The target is an NAD-dependent epimerase/dehydratase domain-containing protein from Pentapetalae.

Target sequence: MLPVLFPPLQYQTLRQALPKDQMMDENCWSDKEYCRATKNWYCLSKTEAESEAWEYAKTSGLDVVTICPSLILGPILHSAVNASSKVLIKLLKEGYESLENKLRHLVDVRDVAEALLLVYEKPEAEGRYICTAYAIRTKDLEEKLRNLYPNYSYPKSFTEEEAGIKLSSEKLQRLGWSYRPLEETLVDSVESYQKTGILD

Starting nanobody, numbered sequentially along the chain: QVQLVESGGGLVQSGDSLRLSCTASGRLSDYVDVGWYRQAPGKRRELVADIDDDGEIDYADSVKGRFTISRDNTKDTVYLQMNSLKPEDTAVYYCNALSRRNGKDYWGKGTQVTVSS

A model of the two together, with the target as the first chain:
């Protein structure tokens, strides 16, 4: 059995695939035709890559399990910043006039690592697993950060909330996966940014 | 030194389209995030759209369905296609890039977009 970690889900490419407030599970895929119509070639290539992996598994008889994480946070080991860390960095640095109060789906890198180990060790692990821990509005995330670190330059306001698509990790949790508290992930992330010089 | 150069702004009428371009002096792959922000008079900058190096895209609610962000790594250029423009879209539009190396934001000089009714 081969665990494969895929890039974060591209759920904003689901054009009218789900009503608002619907829970998105492992049966949901990005819409290739929508990706083509909007010229989102990166989303298209990632969706095609996962599809190719499953086709290969079928024809080869290889036992494949995929882990599909949400935005991955947690301590960084190098000075390099990844795309997922921008969610926190944008809240802490520029003091924007306004940011969108987006529903963010987040997971700690260390909990993703545990998910990979779990699916490797469990013989009953099969198919796709969504790996997400927290669903939080950007405004609420900012409030948690401000309470922990009051001296950074936070946004002035947040625009009106839109209904978001929710992600479910129930399948992974039934396999035995659990995740750490969000505040631990936030503290360890910010501390790593401070140690690497990204933040003061 | 990082330079971001915007182009494509101008004066248009309500309902028109514009396409903004932002060309980076280095490689776009050196940035975890590139995007477009706008600033109306008397306000701080606000997000319009961004696209990260994994291809995840965020749009402000006010532009969803009307604006499309894309990137071309072979030309180190980020585009913002703006359709169905409204007077409320009038602002200076800034290109932004977040450096992978040091976590600093870099900003272009901005390009004016004016939408008359």
């Amino acid at each position: 059995m081969l665990p494969v970690l895929f890039p974060p889900l591209q759920y904003q490419t689901l054009r009218q695939a789900l009503p608002k407030d619907q829970m998105m599970d492992e049966n949901c895929w990005s819409d290739k035709e929508y990706c083509r119509a909007t010229k989102n070639w990166y989303c298209l290539s990632k969706t095609e890559a996962e599809s190719e992996a499953w086709e290969y598994a079928k024809t080869s008889g290889l036992d494949v399990v995929t882990i599909c994480p949400s935005l991955i946070l947690g301590p960084i080991l190098h000075s390099a910043v990844n795309a997922s860390s921008k969610v926190l960095i944008k809240l802490l640095k520029e003091g924007y006039e306004s940011l969108e109060n987006k529903l963010r789906h987040l997971v700690d890198v260390r909990d993703v690592a545990e998910a990979l180990l779990l699916v490797y060790e469990k013989p009953e692990a099969e198919g796709r697993y969504i790996c997400t821990a927290y669903a939080i509005r950007t405004k609420d995330l900012e409030e948690k950060l401000r309470n922990l670190y009051p001296n950074y330059s936070y946004p002035k306001s947040f625009t009106e909330e839109e209904a978001g698509i929710k992600l479910s990790s129930e399948k992974l949790q039934r396999l035995g996966w659990s995740y750490r508290p969000l505040e631990e992930t936030l503290v360890d992330s910010v501390e790593s940014y401070q140690k690497t010089g990204i933040l003061d | 030194q990082v330079q971001l150069v915007e182009s494509g702004g101008g004066l248009v009428q309500s309902g028109d389209s514009l396409r903004l371009s932002c060309t980076a002096s280095g490689r776009l792959s050196d940035y975890v995030d590139v995007g477009w922000y706008r600033q109306a008079p008397g306000k701080r900058r606000e997000l319009v759209a961004d696209i990260d190096d994994d291809g995840e895209i965020d749009y402000a609610d006010s532009v969803k369905g009307r604006f499309t962000i894309s990137r071309d790594n072979t030309k180190d250029t980020v585009y913002l296609q703006m359709n169905s423009l409204k007077p409320e879209d009038t602002a200076v539009y800034y290109c932004n890039a977040l450096s992978r190396r040091n976590g600093k934001d870099y900003w272009g000089k901005g390009t004016q977009v004016t939408v008359s009714s």

All structures and binding effects here are computed predictions, and none is an experimental measurement.

## Candidate 1: G103V

What does G103V do in the binder's CDR3 loop, where the glycine backbone hydrogen-bonds to target K93? It ranks worse than the starting design, our first baseline, and cannot be placed reliably on the target. The loop may need a backbone shape that glycine adopts more easily than valine.

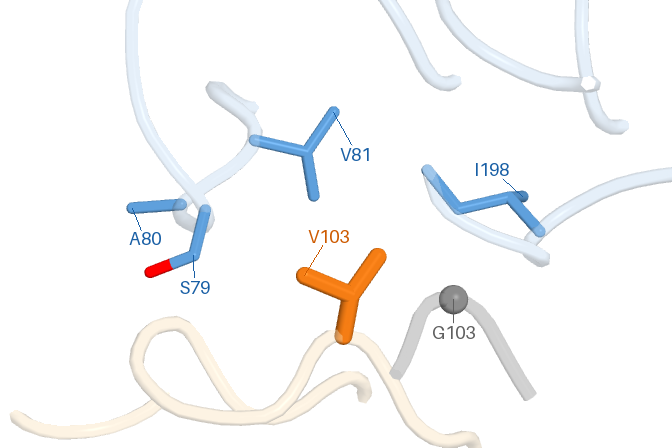
G103V near target S79, A80, V81 and I198, with the old residue gray, the new one orange and the target's residues blue. Throughout, dashed lines are the polar contacts of just the one model drawn; the discussion ignores those that don't recur across predictions.

## Candidate 2: V32Y+E56I

How does V32Y+E56I fare, given that V32 in CDR1 rests against target V81 and N82, while E56 in CDR2 only grazes target Q10, Q12, L71 and R104? The pair is computed to be unfavorable, with no dependable binding geometry. Tyrosine may be too bulky here, but either change could be responsible.

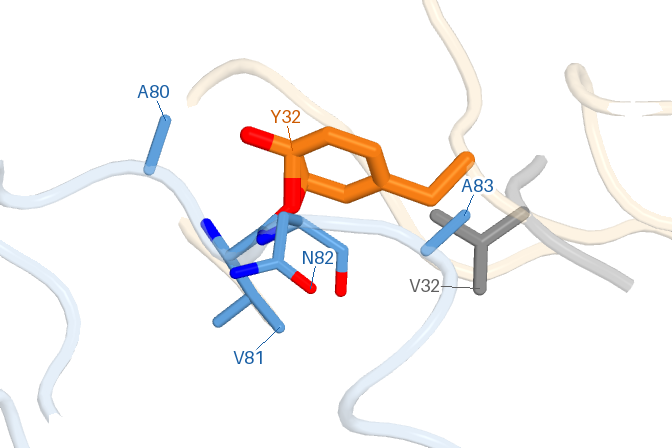
V32Y beside target A80, V81, N82 and A83.

## Candidate 3: V32T

What about V32T alone, at the same contact with target V81 and N82? This candidate ranks lower, and its placement is uncertain. Threonine has nearly valine's shape but swaps a methyl for a hydroxyl, so the spot probably prefers a nonpolar side chain.

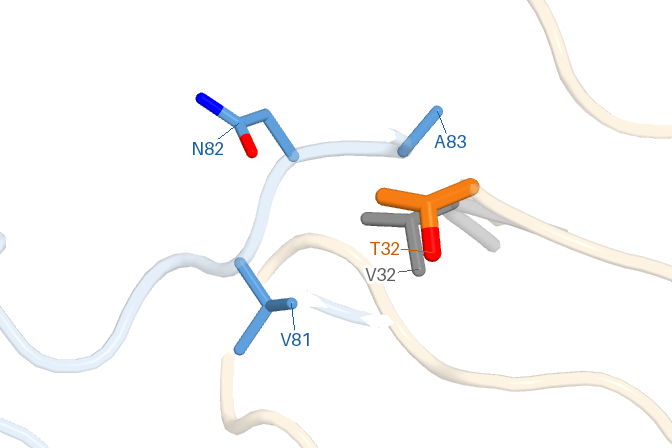
V32T next to target V81, N82 and A83.

## Candidate 4: R100L

R100 in CDR3 makes a backbone-to-backbone hydrogen bond with target V81, so what follows from R100L? The design ranks worse and yields no convincing complex. Leucine could make the same backbone bond, so that contact alone does not explain the loss.

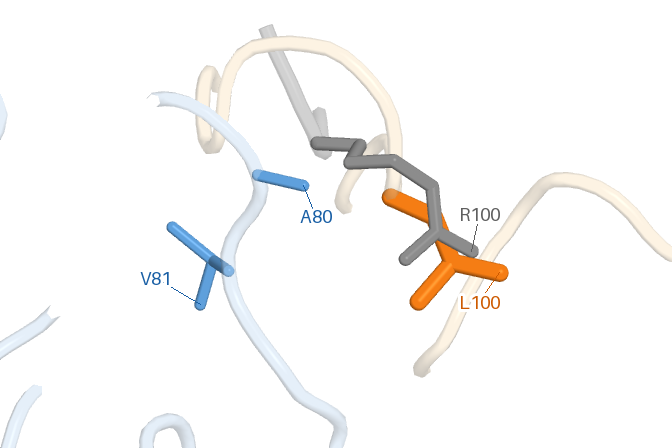
R100L with target A80 and V81.

## Candidate 5: R100D+R101A

What happens when R100D+R101A replaces both the arginine bonded to target V81 and its neighbor, which brushes target S79? The result is computed to be unfavorable, with no clear docking arrangement. Turning a positive stretch negative may disturb the loop, though the two effects cannot be separated.

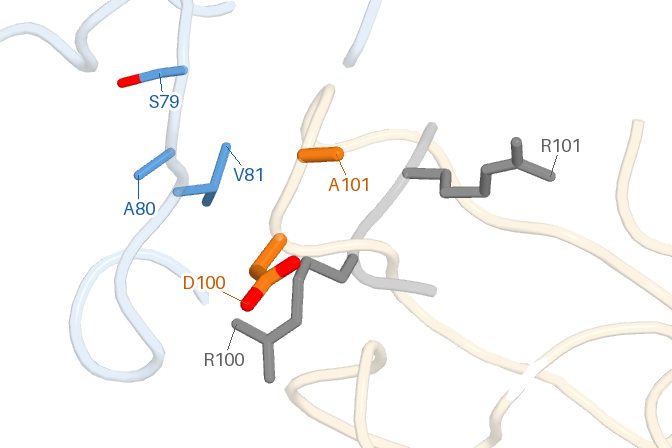
R100D+R101A near target S79, A80 and V81.

## Candidate 6: D54F+R100F

D54 in CDR2 lies against target Y42 and hydrogen-bonds to it, while R100 holds the backbone of target V81. How does D54F+R100F compare? It ranks below the baseline, and its position on the target is unresolved. Since R100L also loses ground, removing the arginine may be enough, leaving F54's effect unknown.

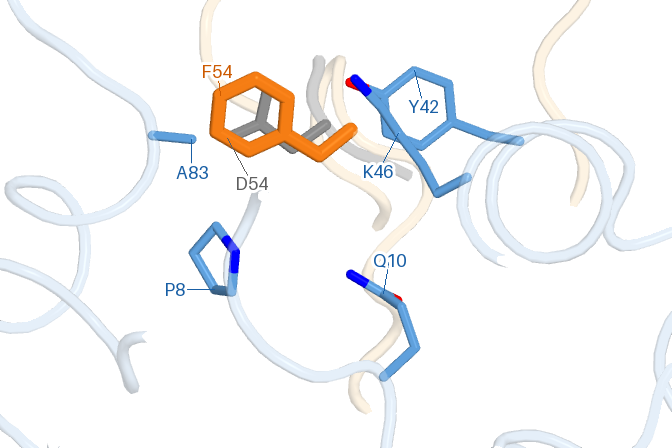
D54F, laid onto the earlier design's pose, among target P8, Q10, Y42, K46 and A83.

## Candidate 7: E56Q

Does E56Q matter, when the glutamate only skims target Q10, Q12, L71 and R104? The ranking is about the same, so the baseline stays. Glutamine sits just as loosely, near target P8, Q10 and L71, suggesting that the charge contributes little in this design.

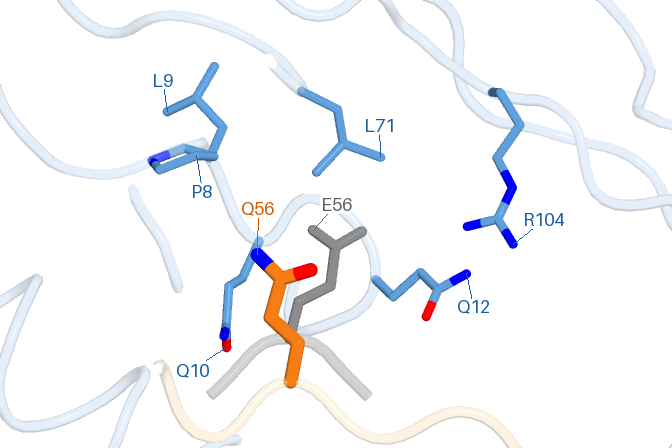
E56Q with target P8, L9, Q10, Q12, L71 and R104.

## Candidate 8: G55Y+D105Y

G55 in CDR2 lightly touches target Q10, N40 and Y42, and D105 in CDR3 sits near the like-charged target E94. What comes of G55Y+D105Y? It ranks about level with the baseline and is not kept.

Y55 settles against target Y42 and Y105 against target E94, while binder E56 gains a salt bridge to target K102. However, the binder's D33 and Y37 lose polar links to target K90, and D50 loses its salt bridge to target K86. Gains and losses plausibly cancel.

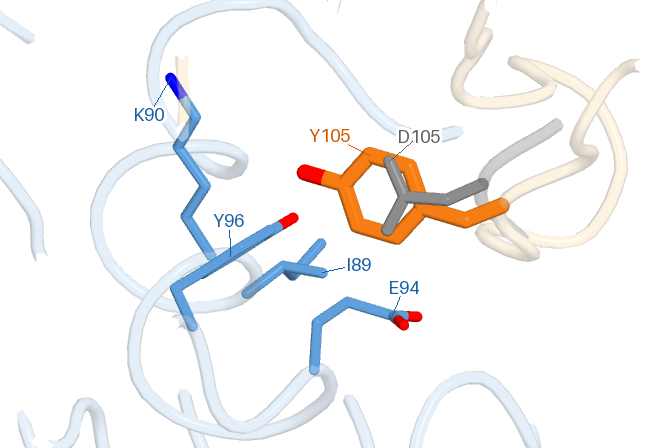
D105Y beside target I89, K90, E94 and Y96.

## Candidate 9: Y59H+R100V

What is the effect of Y59H+R100V, which alters a CDR2 tyrosine at the fringe of target E100 and K102 along with the arginine bonded to target V81? The candidate ranks worse, and no trustworthy bound structure emerges. This fits the other R100 replacements, although histidine may share the blame.

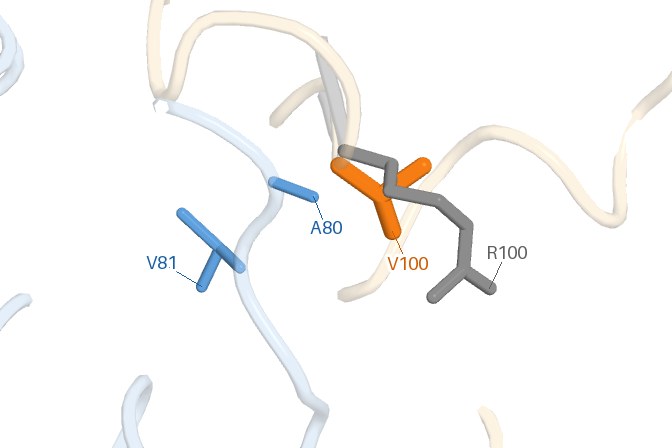
R100V near target A80 and V81.

## Candidate 10: D54I

How does D54I do, replacing the aspartate that touches and hydrogen-bonds to target Y42? It ranks better and becomes the baseline.

Isoleucine nestles against target Y42 and A83, and its backbone hydrogen-bonds to target Q10. An aromatic ring and a methyl group likely suit a hydrophobic partner better than a charge, which is costly to take out of water. Contacts shift elsewhere too: binder L47 meets target Y96, and target K90 trades its links with binder D33 and Y37 for a salt bridge to binder D58.

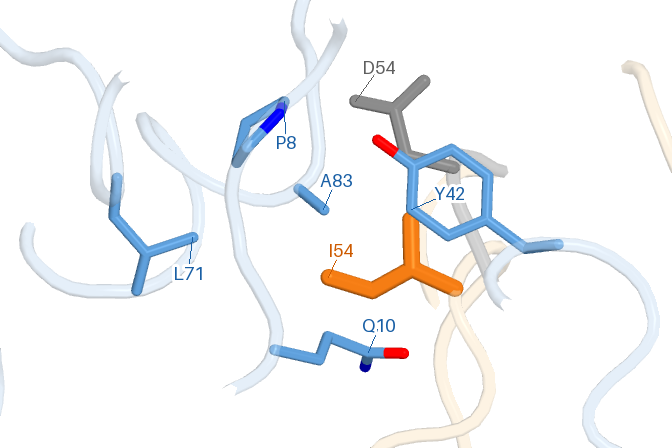
D54I among target P8, Q10, Y42, L71 and A83.

## Candidate 11: D53E

Next door in CDR2, D53 scarcely reaches target Y42 and A83, so what does D53E do? The change is computed to be favorable and joins D54I in the baseline. Glutamate leans on target A83 and hydrogen-bonds to its backbone, although binder D33 loses its salt bridge to target K86. With the charge unchanged, the extra reach is the likely benefit.

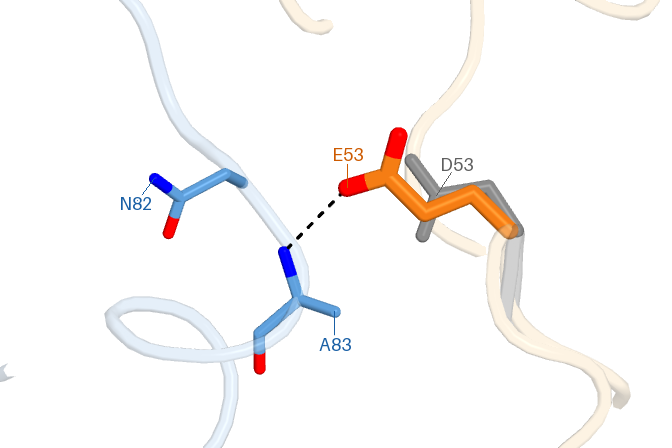
D53E beside target N82 and A83.

## Candidate 12: R101Q

In this baseline the backbone of R101 hydrogen-bonds to target S79. Does R101Q make a difference? The ranking hardly moves, and arginine stays. Glutamine preserves the backbone bond, suggesting that the positive charge is dispensable here.

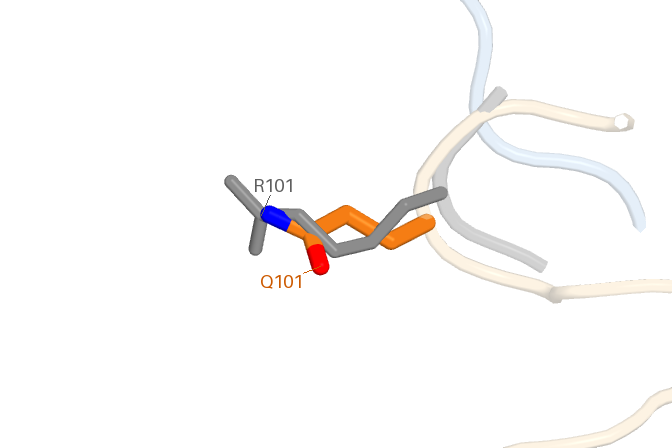
R101Q, with no target residue close enough to be drawn.

## Candidate 13: D58V+L98M

D58 in CDR2 forms salt bridges with target K90 and K102 but lies near the negative target E100, while L98 in CDR3 grazes target V81 and K86. Where does D58V+L98M land? It ranks higher, and both changes enter the baseline.

V58 fits against target K90, Y96 and L99, and M98 lies along target K86. Binder D50 gives up its salt bridge to target K90 to touch and hydrogen-bond with target Y96, and binder D33 regains its bridge to target K86. Valine may replace charge repulsion with nonpolar contact, and flexible methionine may follow the lysine's hydrocarbon stem. Neither is tested alone, so the credit belongs to the pair.

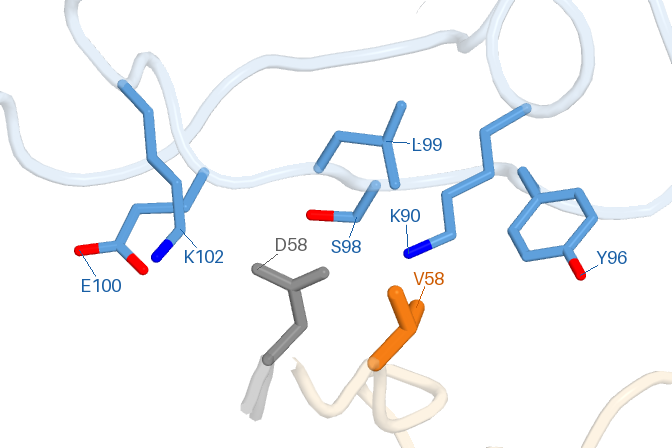
D58V with target K90, Y96, S98, L99, E100 and K102.

## Candidate 14: S99A+R101I

What does S99A+R101I do in CDR3, where S99 has no stable target contact and R101 now just brushes target S79 and A80? The pair ranks lower and is dropped. A99 grazes target V81, and the I101 backbone hydrogen-bonds to target S79. Salt bridges to target K90 reshuffle, and binder D50 no longer rests against target Y96, which may contribute to the loss.

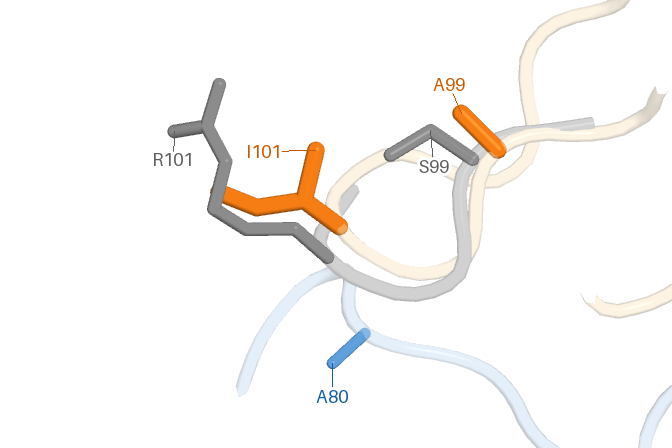
S99A+R101I near target A80.

## Candidate 15: R101I

And how does R101I fare alone, at that light contact with target S79 and A80? It ranks far worse than the baseline. Again the backbone bond to target S79 appears and binder D50 loses its packing against target Y96, but these contacts do not explain the size of the drop. Since glutamine is tolerated in an earlier baseline, the loop may dislike a branched, nonpolar residue here. S99A seems to soften that cost.

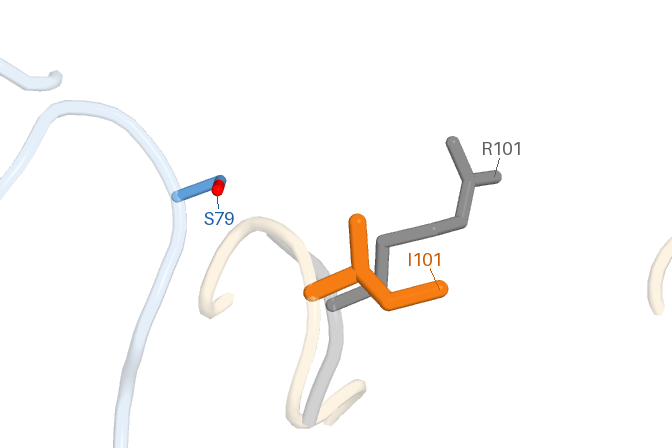
R101I beside target S79.

## The resulting design

The best design is candidate 13, carrying D53E+D54I+D58V+L98M. It ranks far better than the start, and its predicted interface is moderately confident.

Final sequence: QVQLVESGGGLVQSGDSLRLSCTASGRLSDYVDVGWYRQAPGKRRELVADIDEIGEIVYADSVKGRFTISRDNTKDTVYLQMNSLKPEDTAVYYCNAMSRRNGKDYWGKGTQVTVSS

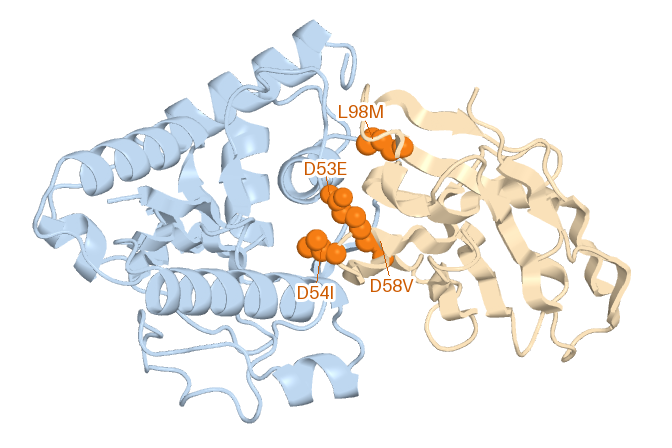
The whole final complex, with the target pale blue, the binder pale orange and the side chains that differ from the start as orange spheres.

## What this target wants

The predictions favor a binder whose CDR2 combines nonpolar contact with well-placed acids. That means isoleucine at 54 against target Y42 and A83, and glutamate at 53, long enough to reach the backbone of target A83. They also favor, as a pair, valine at 58 against target K90, Y96 and L99 and methionine at 98 along target K86.

Around these, the modelled interface matches charges: binder D33, D52, E56 and D105 pair with target K86, K90, R104 and K93, respectively, and framework R44 pairs with target E94. Binder L47 and D50 cover target Y96.

The predictions also favor keeping a small nonpolar V32 against target V81 and N82, glycine at 103, and arginine at 100, since every candidate that replaces it ranks worse. Position 101 appears to accept a long polar side chain, with isoleucine the one to avoid. Extra aromatic bulk at 55 and 105 together brings no computed gain.